Substitutions in a minibinder against a CpXC domain-containing protein

The target is a CpXC domain-containing protein from Eubacteriales.

Target sequence: MLLPAAVRPYAADVDGTDSRVRCAIALSGSKDLRIQLCGRLKRGLFGRNQLLADGNVLCVALHQPDGDVPLFDSRCDGYANVLDDRQPPAPIPLHPAICPKCRNAAFQVRLTFEYPEAEELAAFANPDNMFTWVWLSLRCTRCHAVFRGDFTAD

Starting binder sequence: GRIVQEAYRRNRFGNPQFIVVERLDDGDYDIYFFPIVNGRLFTRRHRSPRPYIFRSEDDPDVYFVAYRDRRGDLVLIAFVNGRVYVAIVPD

Co-folded model of the target and the binder:
């Protein structure tokens, strides 16, 4: 089953097909996560809350005692950006994700990745990183507001 | 829907890619990508609640047209370096 290498160590409840894979994120058995963002959480009408990119940049990372671990970085991840031997991009400022409704800092995270069909993927050496779209869901663990975003990696 | 954007570019692998953005009646967008990989044209579609703007490159050896035919199918006809590619995408 395809899944980005950066996500695989933290993936739980992995489900889907060869073309669309979803997972929850867990750290040391916990799905209550502190998230570092380049991006914004925005309240919306009728509960349509958003996770938005900052211009053309969206980065979602797990906060750990040893530092931040990116799960998705729009500058270097996905079909448009993946090269087998690329160095990591330069660090960018990340900020704690804070629920704009209740100020809580803990979230449950779900990711969904869409992939090209298998015949196209066969042309590339590293199909796990060749996703063309990512869908992100951050659920506040206190007020249960859900912030959803997407980003084209195509 | 109504086609609101057409673009051509080479992706990071050097492969040609055609992009068609269609605005739907409900305000969402369908975004079609047509990469050419190893001489074969592929098609994928993504539904998005927001528009994406794609930069288009100019290349005198590349041109294409995209339209909805009478059956409602999205048709892409692309000419790349003397070769013709056709995609027909059902609604």
């Amino acid at each position: 089953m395809l899944l980005p290498a950066a996500v695989r160590p933290y993936a739980a409840d992995v489900d889907g097909t060869d073309s669309r894979v979803r997972c929850a994120i867990a750290l040391s058995g916990s799905k209550d996560l502190r998230i570092q963002l380049c991006g914004r959480l925005k309240r919306g009408l009728f509960g349509r809350n958003q996770l938005l990119a900052d211009g053309n940049v969206l980065c979602v990372a797990l906060h750990q005692p040893d530092g931040d671990v990116p799960l998705f970085d729009s500058r270097c991840d996905g079909y448009a950006n993946v090269l087998d031997d690329r160095q990591p991009p330069a660090p960018i400022p990340l900020h704690p994700a804070i629920c704009p409704k209740c100020r809580n800092a803990a979230f449950q995270v779900r990711l969904t990745f869409e992939y090209p069909e298998a015949e196209e993927l066969a042309a590339f050496a590293n199909p796990d990183n060749m996703f063309t779209w990512v869908w992100l869901s951050l659920r506040c663990t206190r007020c249960h507001a859900v912030f959803r975003g997407d980003f084209t990696a195509d | 829907g109504r086609i609101v954007q057409e673009a051509y570019r080479r992706n990071r692998f050097g492969n040609p890619q055609f992009i068609v953005v269609e605005r739907l009646d409900d305000g969402d967008y369908d975004i079609y990508f047509f990469p050419i990989v190893n001489g074969r044209l592929f098609t994928r579609r993504h539904r998005s609640p927001r528009p994406y703007i794609f930069r288009s490159e100019d290349d005198p050896d590349v041109y294409f047209v995209a339209y909805r035919d009478r059956r409602g199918d999205l048709v892409l006809i692309a000419f790349v370096n003397g070769r013709v590619y056709v995609a027909i995408v059902p609604d």

All structures and effects on binding described here are computed predictions, and none has been tested by experiment.

Q: With the starting binder as the template, what follows from changing P to N at position 35 and R to W at position 44?

A: Predicted binding is greatly reduced. In the template, R44 forms salt bridges with target E120 and D154 and rests against target T132, while P35 only grazes target E120. The mutant cannot be placed reliably on the target. Losing a positive charge between two acidic residues is a likely cause, though either substitution may contribute.

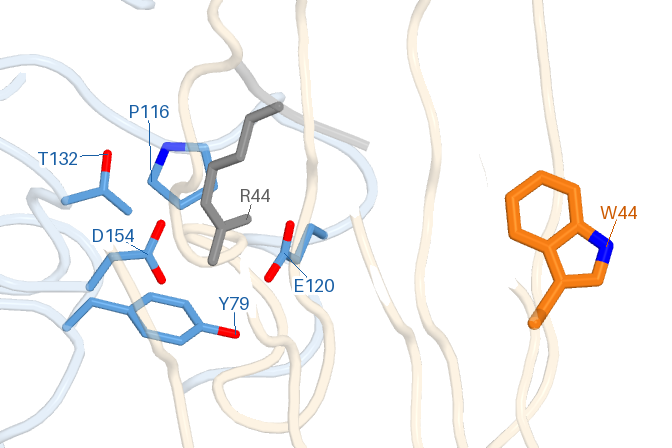
R to W at binder position 44, overlaid on the template's pose near target E120, T132 and D154, with the old side chain gray, the new one orange and target residues blue. Here and below, any dashes link polar atoms that lie close in one sampled model; the description keeps to bonds found in a majority of the models.

Q: How does the binder fare with P to V at position 35 and Y to R at position 52?

A: It underperforms badly in silico. Binder Y52 lies against target W133 and T152 and hydrogen-bonds to the backbone of target D150, whereas arginine only brushes T152. Binder V35, like the proline, makes little contact. The pose shifts and binder F33 loses target W133, suggesting that the tyrosine helps seat the binder.

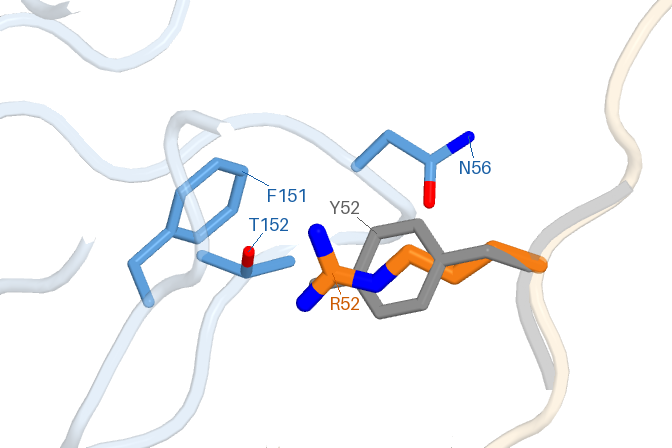
Y to R at binder position 52, with the template overlaid on the new pose, near target N56, F151 and T152.

Q: What is the effect of Q to L at position 17 with R to M at position 40?

A: The pair is predicted to impair binding severely. Leucine cannot make the hydrogen bond from binder Q17 to target D154, and methionine cannot replace the salt bridge from binder R40 to target E119. Binder R9 also loses its hydrogen bond to the D154 backbone. These acidic sites appear to prefer polar partners.

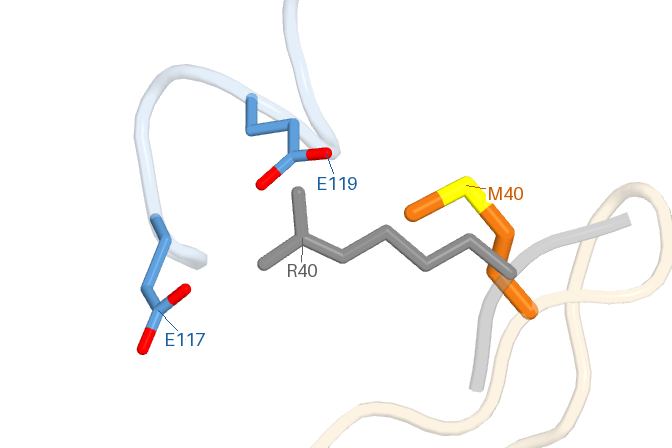
R to M at binder position 40, near target E117 and E119.

Q: What happens with R to N at position 44 and P to Y at position 49?

A: Predicted binding is sharply reduced, and no dependable binding pose emerges. Asparagine is polar, but it is too short to match the reach of binder R44 and has no charge to pair with target E120 and D154. Binder P49 only skims target D150, so the arginine is the more obvious loss, although the added tyrosine may also matter.

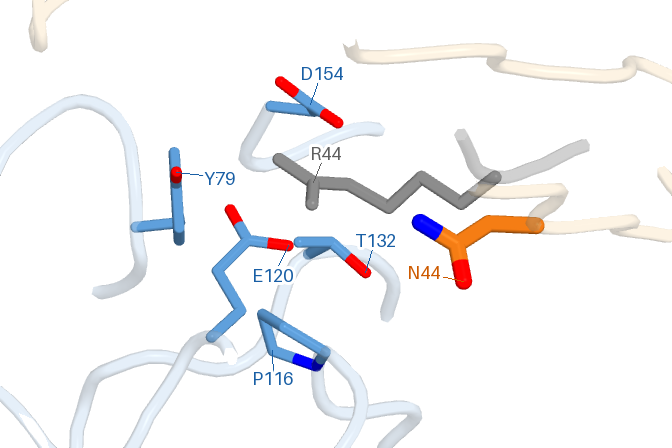
R to N at binder position 44, near target E120, T132 and D154.

Q: How does a mutant with R to K at position 9 and Y to L at position 52 compare with the template?

A: It underperforms in silico. Binder K9 keeps the charge but loses the hydrogen bond to the backbone of target D154, and binder Q17 loses its bond to that residue too. Binder L52 still meets target W133 but gives up target T152 and the D150 backbone. A new contact between binder R12 and target A153 does not appear to compensate.

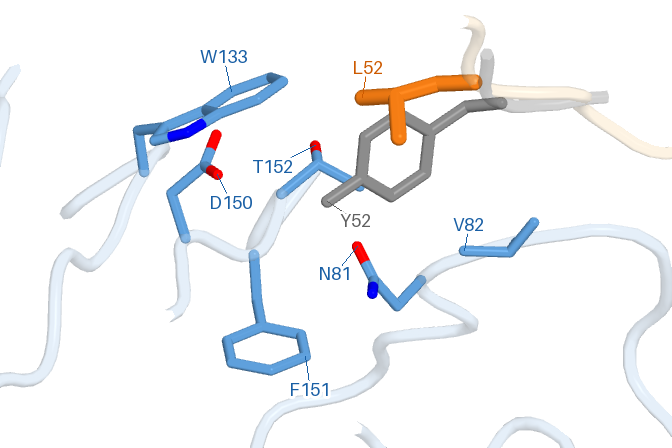
Y to L at binder position 52, near target W133, D150, F151 and T152.

Q: What comes of R to L at position 44 together with S to V at position 48?

A: These substitutions are predicted to diminish binding greatly. The binder adopts a different pose, in which L44 lies against target Y79, P116, T132 and D154 without the arginine's salt bridges. Binder position 48 trades faint contacts with target W133 and D150 for faint ones with target R20 and W135. Nonpolar contact at position 44 seems a poor replacement for charge pairing.

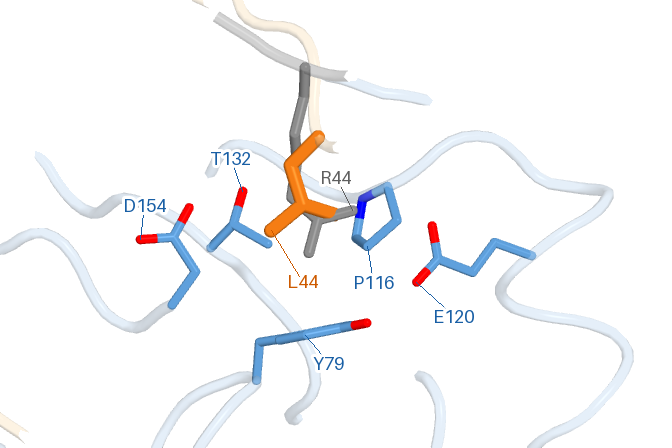
R to L at binder position 44, near target Y79, P116, E120, T132 and D154.

Q: What is the effect of N to Q at position 38 with R to K at position 40?

A: Predicted binding is improved. Binder N38 hardly reaches target A123, while glutamine, one carbon longer, settles against it. Binder K40 keeps the salt bridge to target E119 and adds close contact with that residue. A snugger fit with the charge preserved may explain the gain, though neither substitution is tested alone. Both are carried forward in the new template.

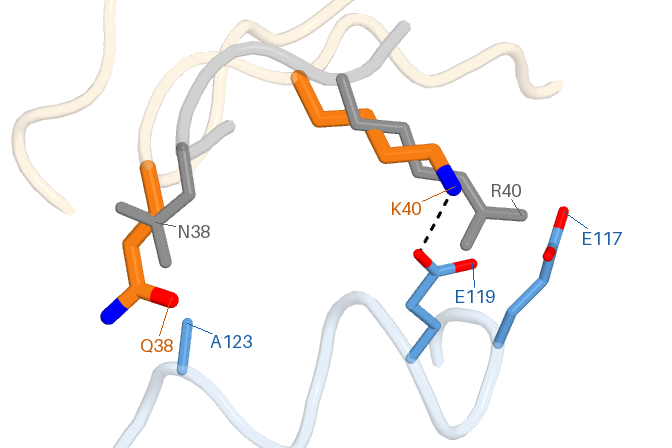
R to K at binder position 40 and N to Q at position 38, near target E117, E119 and A123.

Q: How does the binder fare with R to E at position 9 and R to Y at position 12?

A: Predicted binding is greatly reduced, and the mutant has no trustworthy placement. In the template, R9 hydrogen-bonds to the backbone of target D154. Binder R12 bonds to the backbones of target D77, N129, F131 and A153 and nestles against target D77, G78 and A153. Tyrosine is unlikely to reproduce that network, and binder E9 may be repelled by the acidic D154.

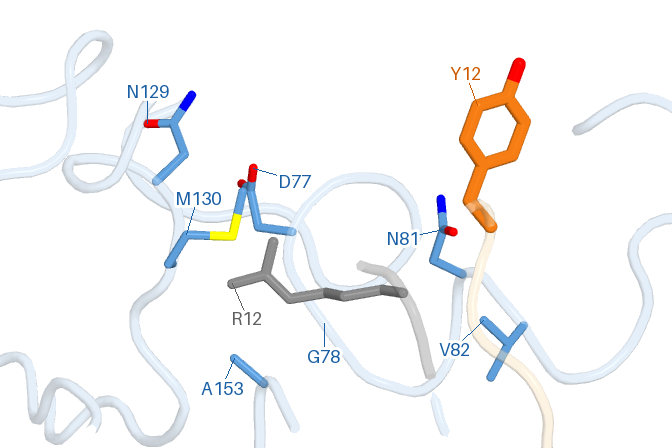
R to Y at binder position 12, overlaid on the template's pose near target D77, G78, N129 and A153.

Q: What happens with N to D at position 11 and F to I at position 33?

A: The pair is predicted to impair binding. Binder F33 contacts target W133 and D154, but isoleucine keeps only D154. Binder D11 gains a hydrogen bond to target Y79, and binder R12 and F13 add nearby contacts, while binder V37 loses target F124. Losing the aromatic pairing with W133 may outweigh the gains.

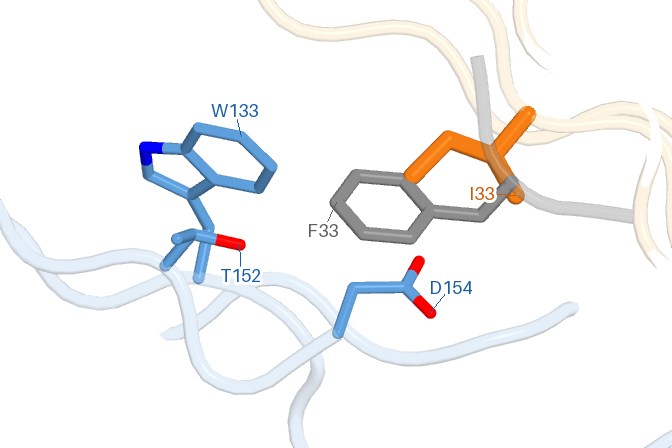
F to I at binder position 33, near target W133, T152 and D154.

Q: What follows from N to V at position 11 and F to W at position 42?

A: The mutant underperforms by a wide margin in silico. Binder W42 meets target E119 and E120 as the phenylalanine does, and V11 loses only a faint contact with target D154. However, the pose shifts. Although binder R44 gains target Y79, binder R9 loses its backbone hydrogen bond and binder F13 leaves target F124 and M130. The larger ring may displace the binder, but the valine could also be responsible.

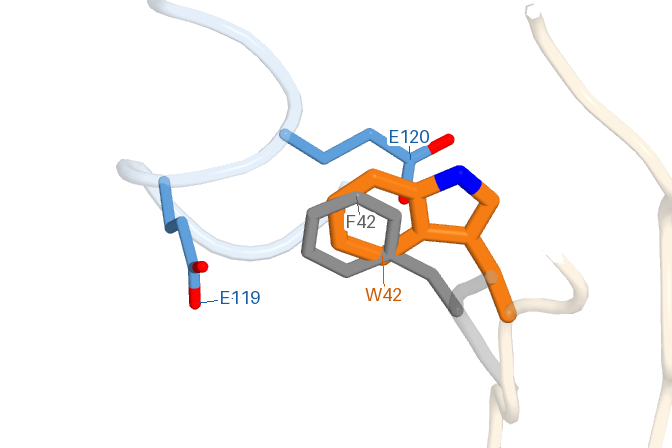
F to W at binder position 42, near target E119 and E120.

Q: How does a mutant with R to V at position 9 and I to L at position 53 compare with the template?

A: Its predicted binding is reduced. The valine side chain cannot donate the hydrogen bond that binder R9 makes to the backbone of target D154. Neither residue at binder position 53 has a lasting contact with the target, so the missing bond is the likelier explanation.

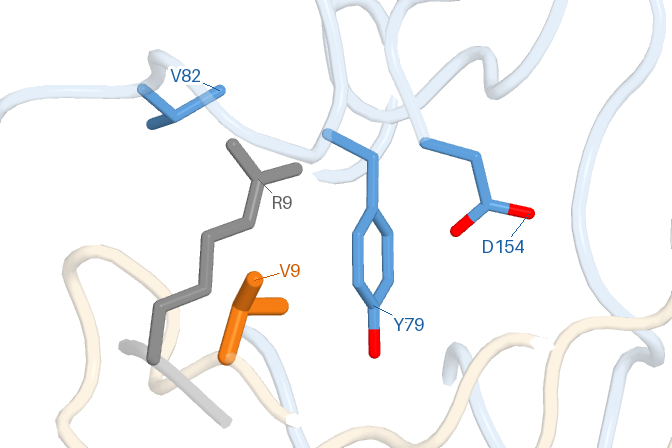
R to V at binder position 9, near target Y79, V82 and D154.

Q: What comes of K to I at position 40 together with S to R at position 48?

A: This combination is predicted to diminish binding severely. Binder I40 loses both the salt bridge and the close contact with target E119. Binder R48 reaches target W133, where serine only brushes target D150, yet this does not rescue the mutant. As with methionine earlier, the result is consistent with a need for positive charge at position 40.

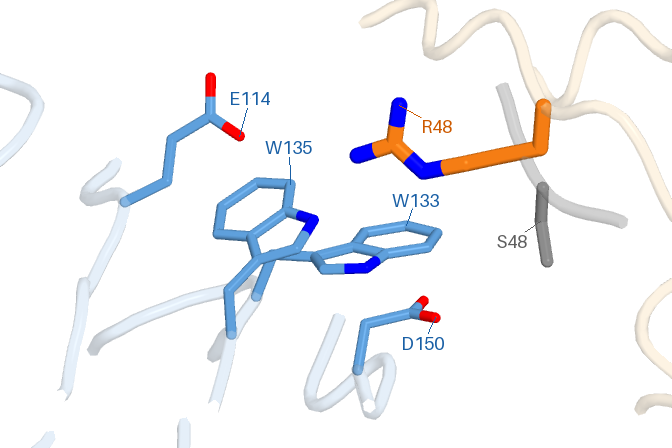
S to R at binder position 48, near target E114, W133, W135 and D150.

Q: What happens with P to S at position 49 and I to V at position 53?

A: The mutant outperforms the template in silico. Both positions lie in a binder loop, and neither holds a consistent contact with the target before or after, so direct contacts do not explain the gain. An effect on the loop that presents binder Y52 is possible. Both substitutions join Q38 and K40 in the template.

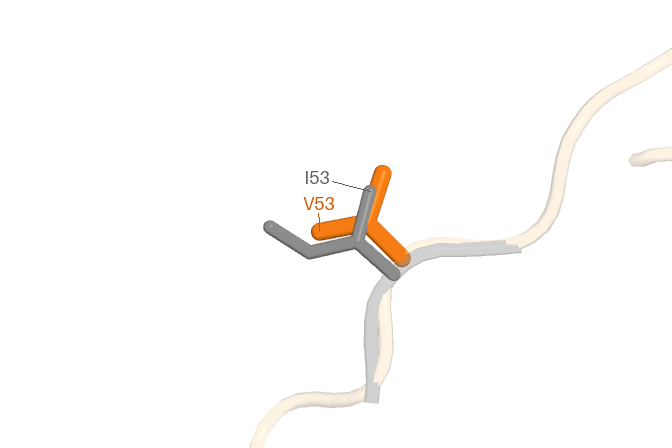
I to V at binder position 53, with no target residue close enough to be drawn.

Q: What is the effect of F to Y at position 42 with Y to E at position 52?

A: Predicted binding is sharply reduced, leaving no reliable pose. In the template, F42 lies along target E117, E119 and E120, while Y52 contacts target W133, F151 and T152 and hydrogen-bonds to the T152 backbone. Glutamate removes that ring and brings negative charge near target D150, which probably hurts. The added hydroxyl at position 42 cannot be judged separately.

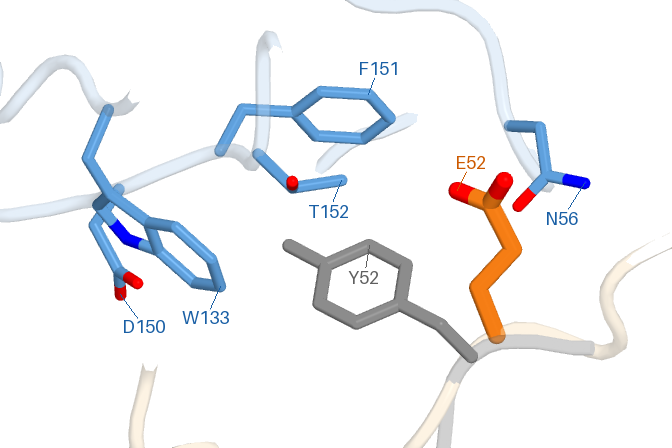
Y to E at binder position 52, overlaid on the template's pose near target W133, D150, F151 and T152.

Q: How does the binder fare with N to E at position 11 and Y to F at position 52?

A: It underperforms badly in silico, and its position on the target is uncertain. Phenylalanine keeps the ring of binder Y52 but lacks the hydroxyl, which may supply the hydrogen bond to target T152. Binder N11 rests against target A80, and glutamate there adds length and negative charge near an acidic surface. Either substitution could account for the loss.

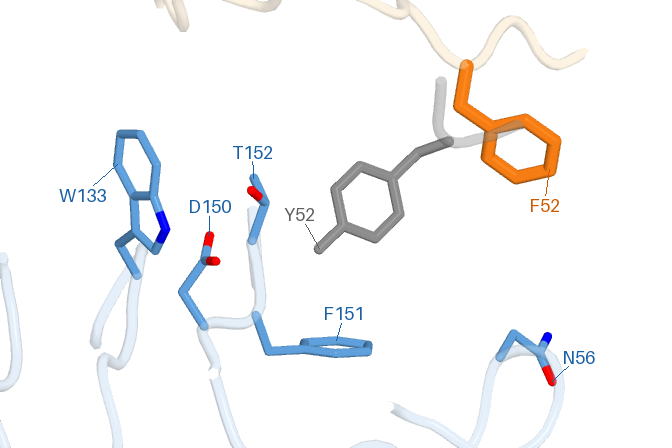
Y to F at binder position 52, near target W133, D150, F151 and T152.

The best design overall carries N to Q at position 38, R to K at position 40, P to S at position 49 and I to V at position 53. Its predicted binding is greatly improved over the start, and its interface is modelled with confidence.

Final binder sequence: GRIVQEAYRRNRFGNPQFIVVERLDDGDYDIYFFPIVQGKLFTRRHRSSRPYVFRSEDDPDVYFVAYRDRRGDLVLIAFVNGRVYVAIVPD

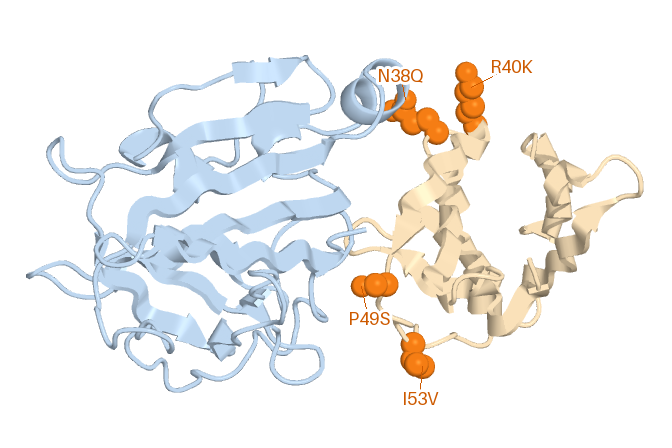
The final complex, with the target pale blue, the binder pale orange and the side chains that differ from the start as orange spheres.

The predictions favor a binder that meets this target's acidic residues with positive charges and hydrogen-bond donors. That means arginine at position 44 for target E120 and D154, a basic residue such as lysine at 40 for target E119, and arginine at 9 with glutamine at 17 for target D154. Arginine at 12 also appears worth keeping.

They also favor aromatic binder residues: F33 and Y52 against target W133, F42 along target E117, E119 and E120, and F13 against target F124 and M130. Binder Q38 adds contact with target A123, and the loop does better with S49 and V53, for reasons that remain unclear.

Because the substitutions come in pairs, preferences at single positions are inferences. Within that limit, the predictions argue against removing the charge at binder position 40 or 44, replacing R9, F33 or Y52, enlarging F42, or adding acidic residues at 9, 11 or 52.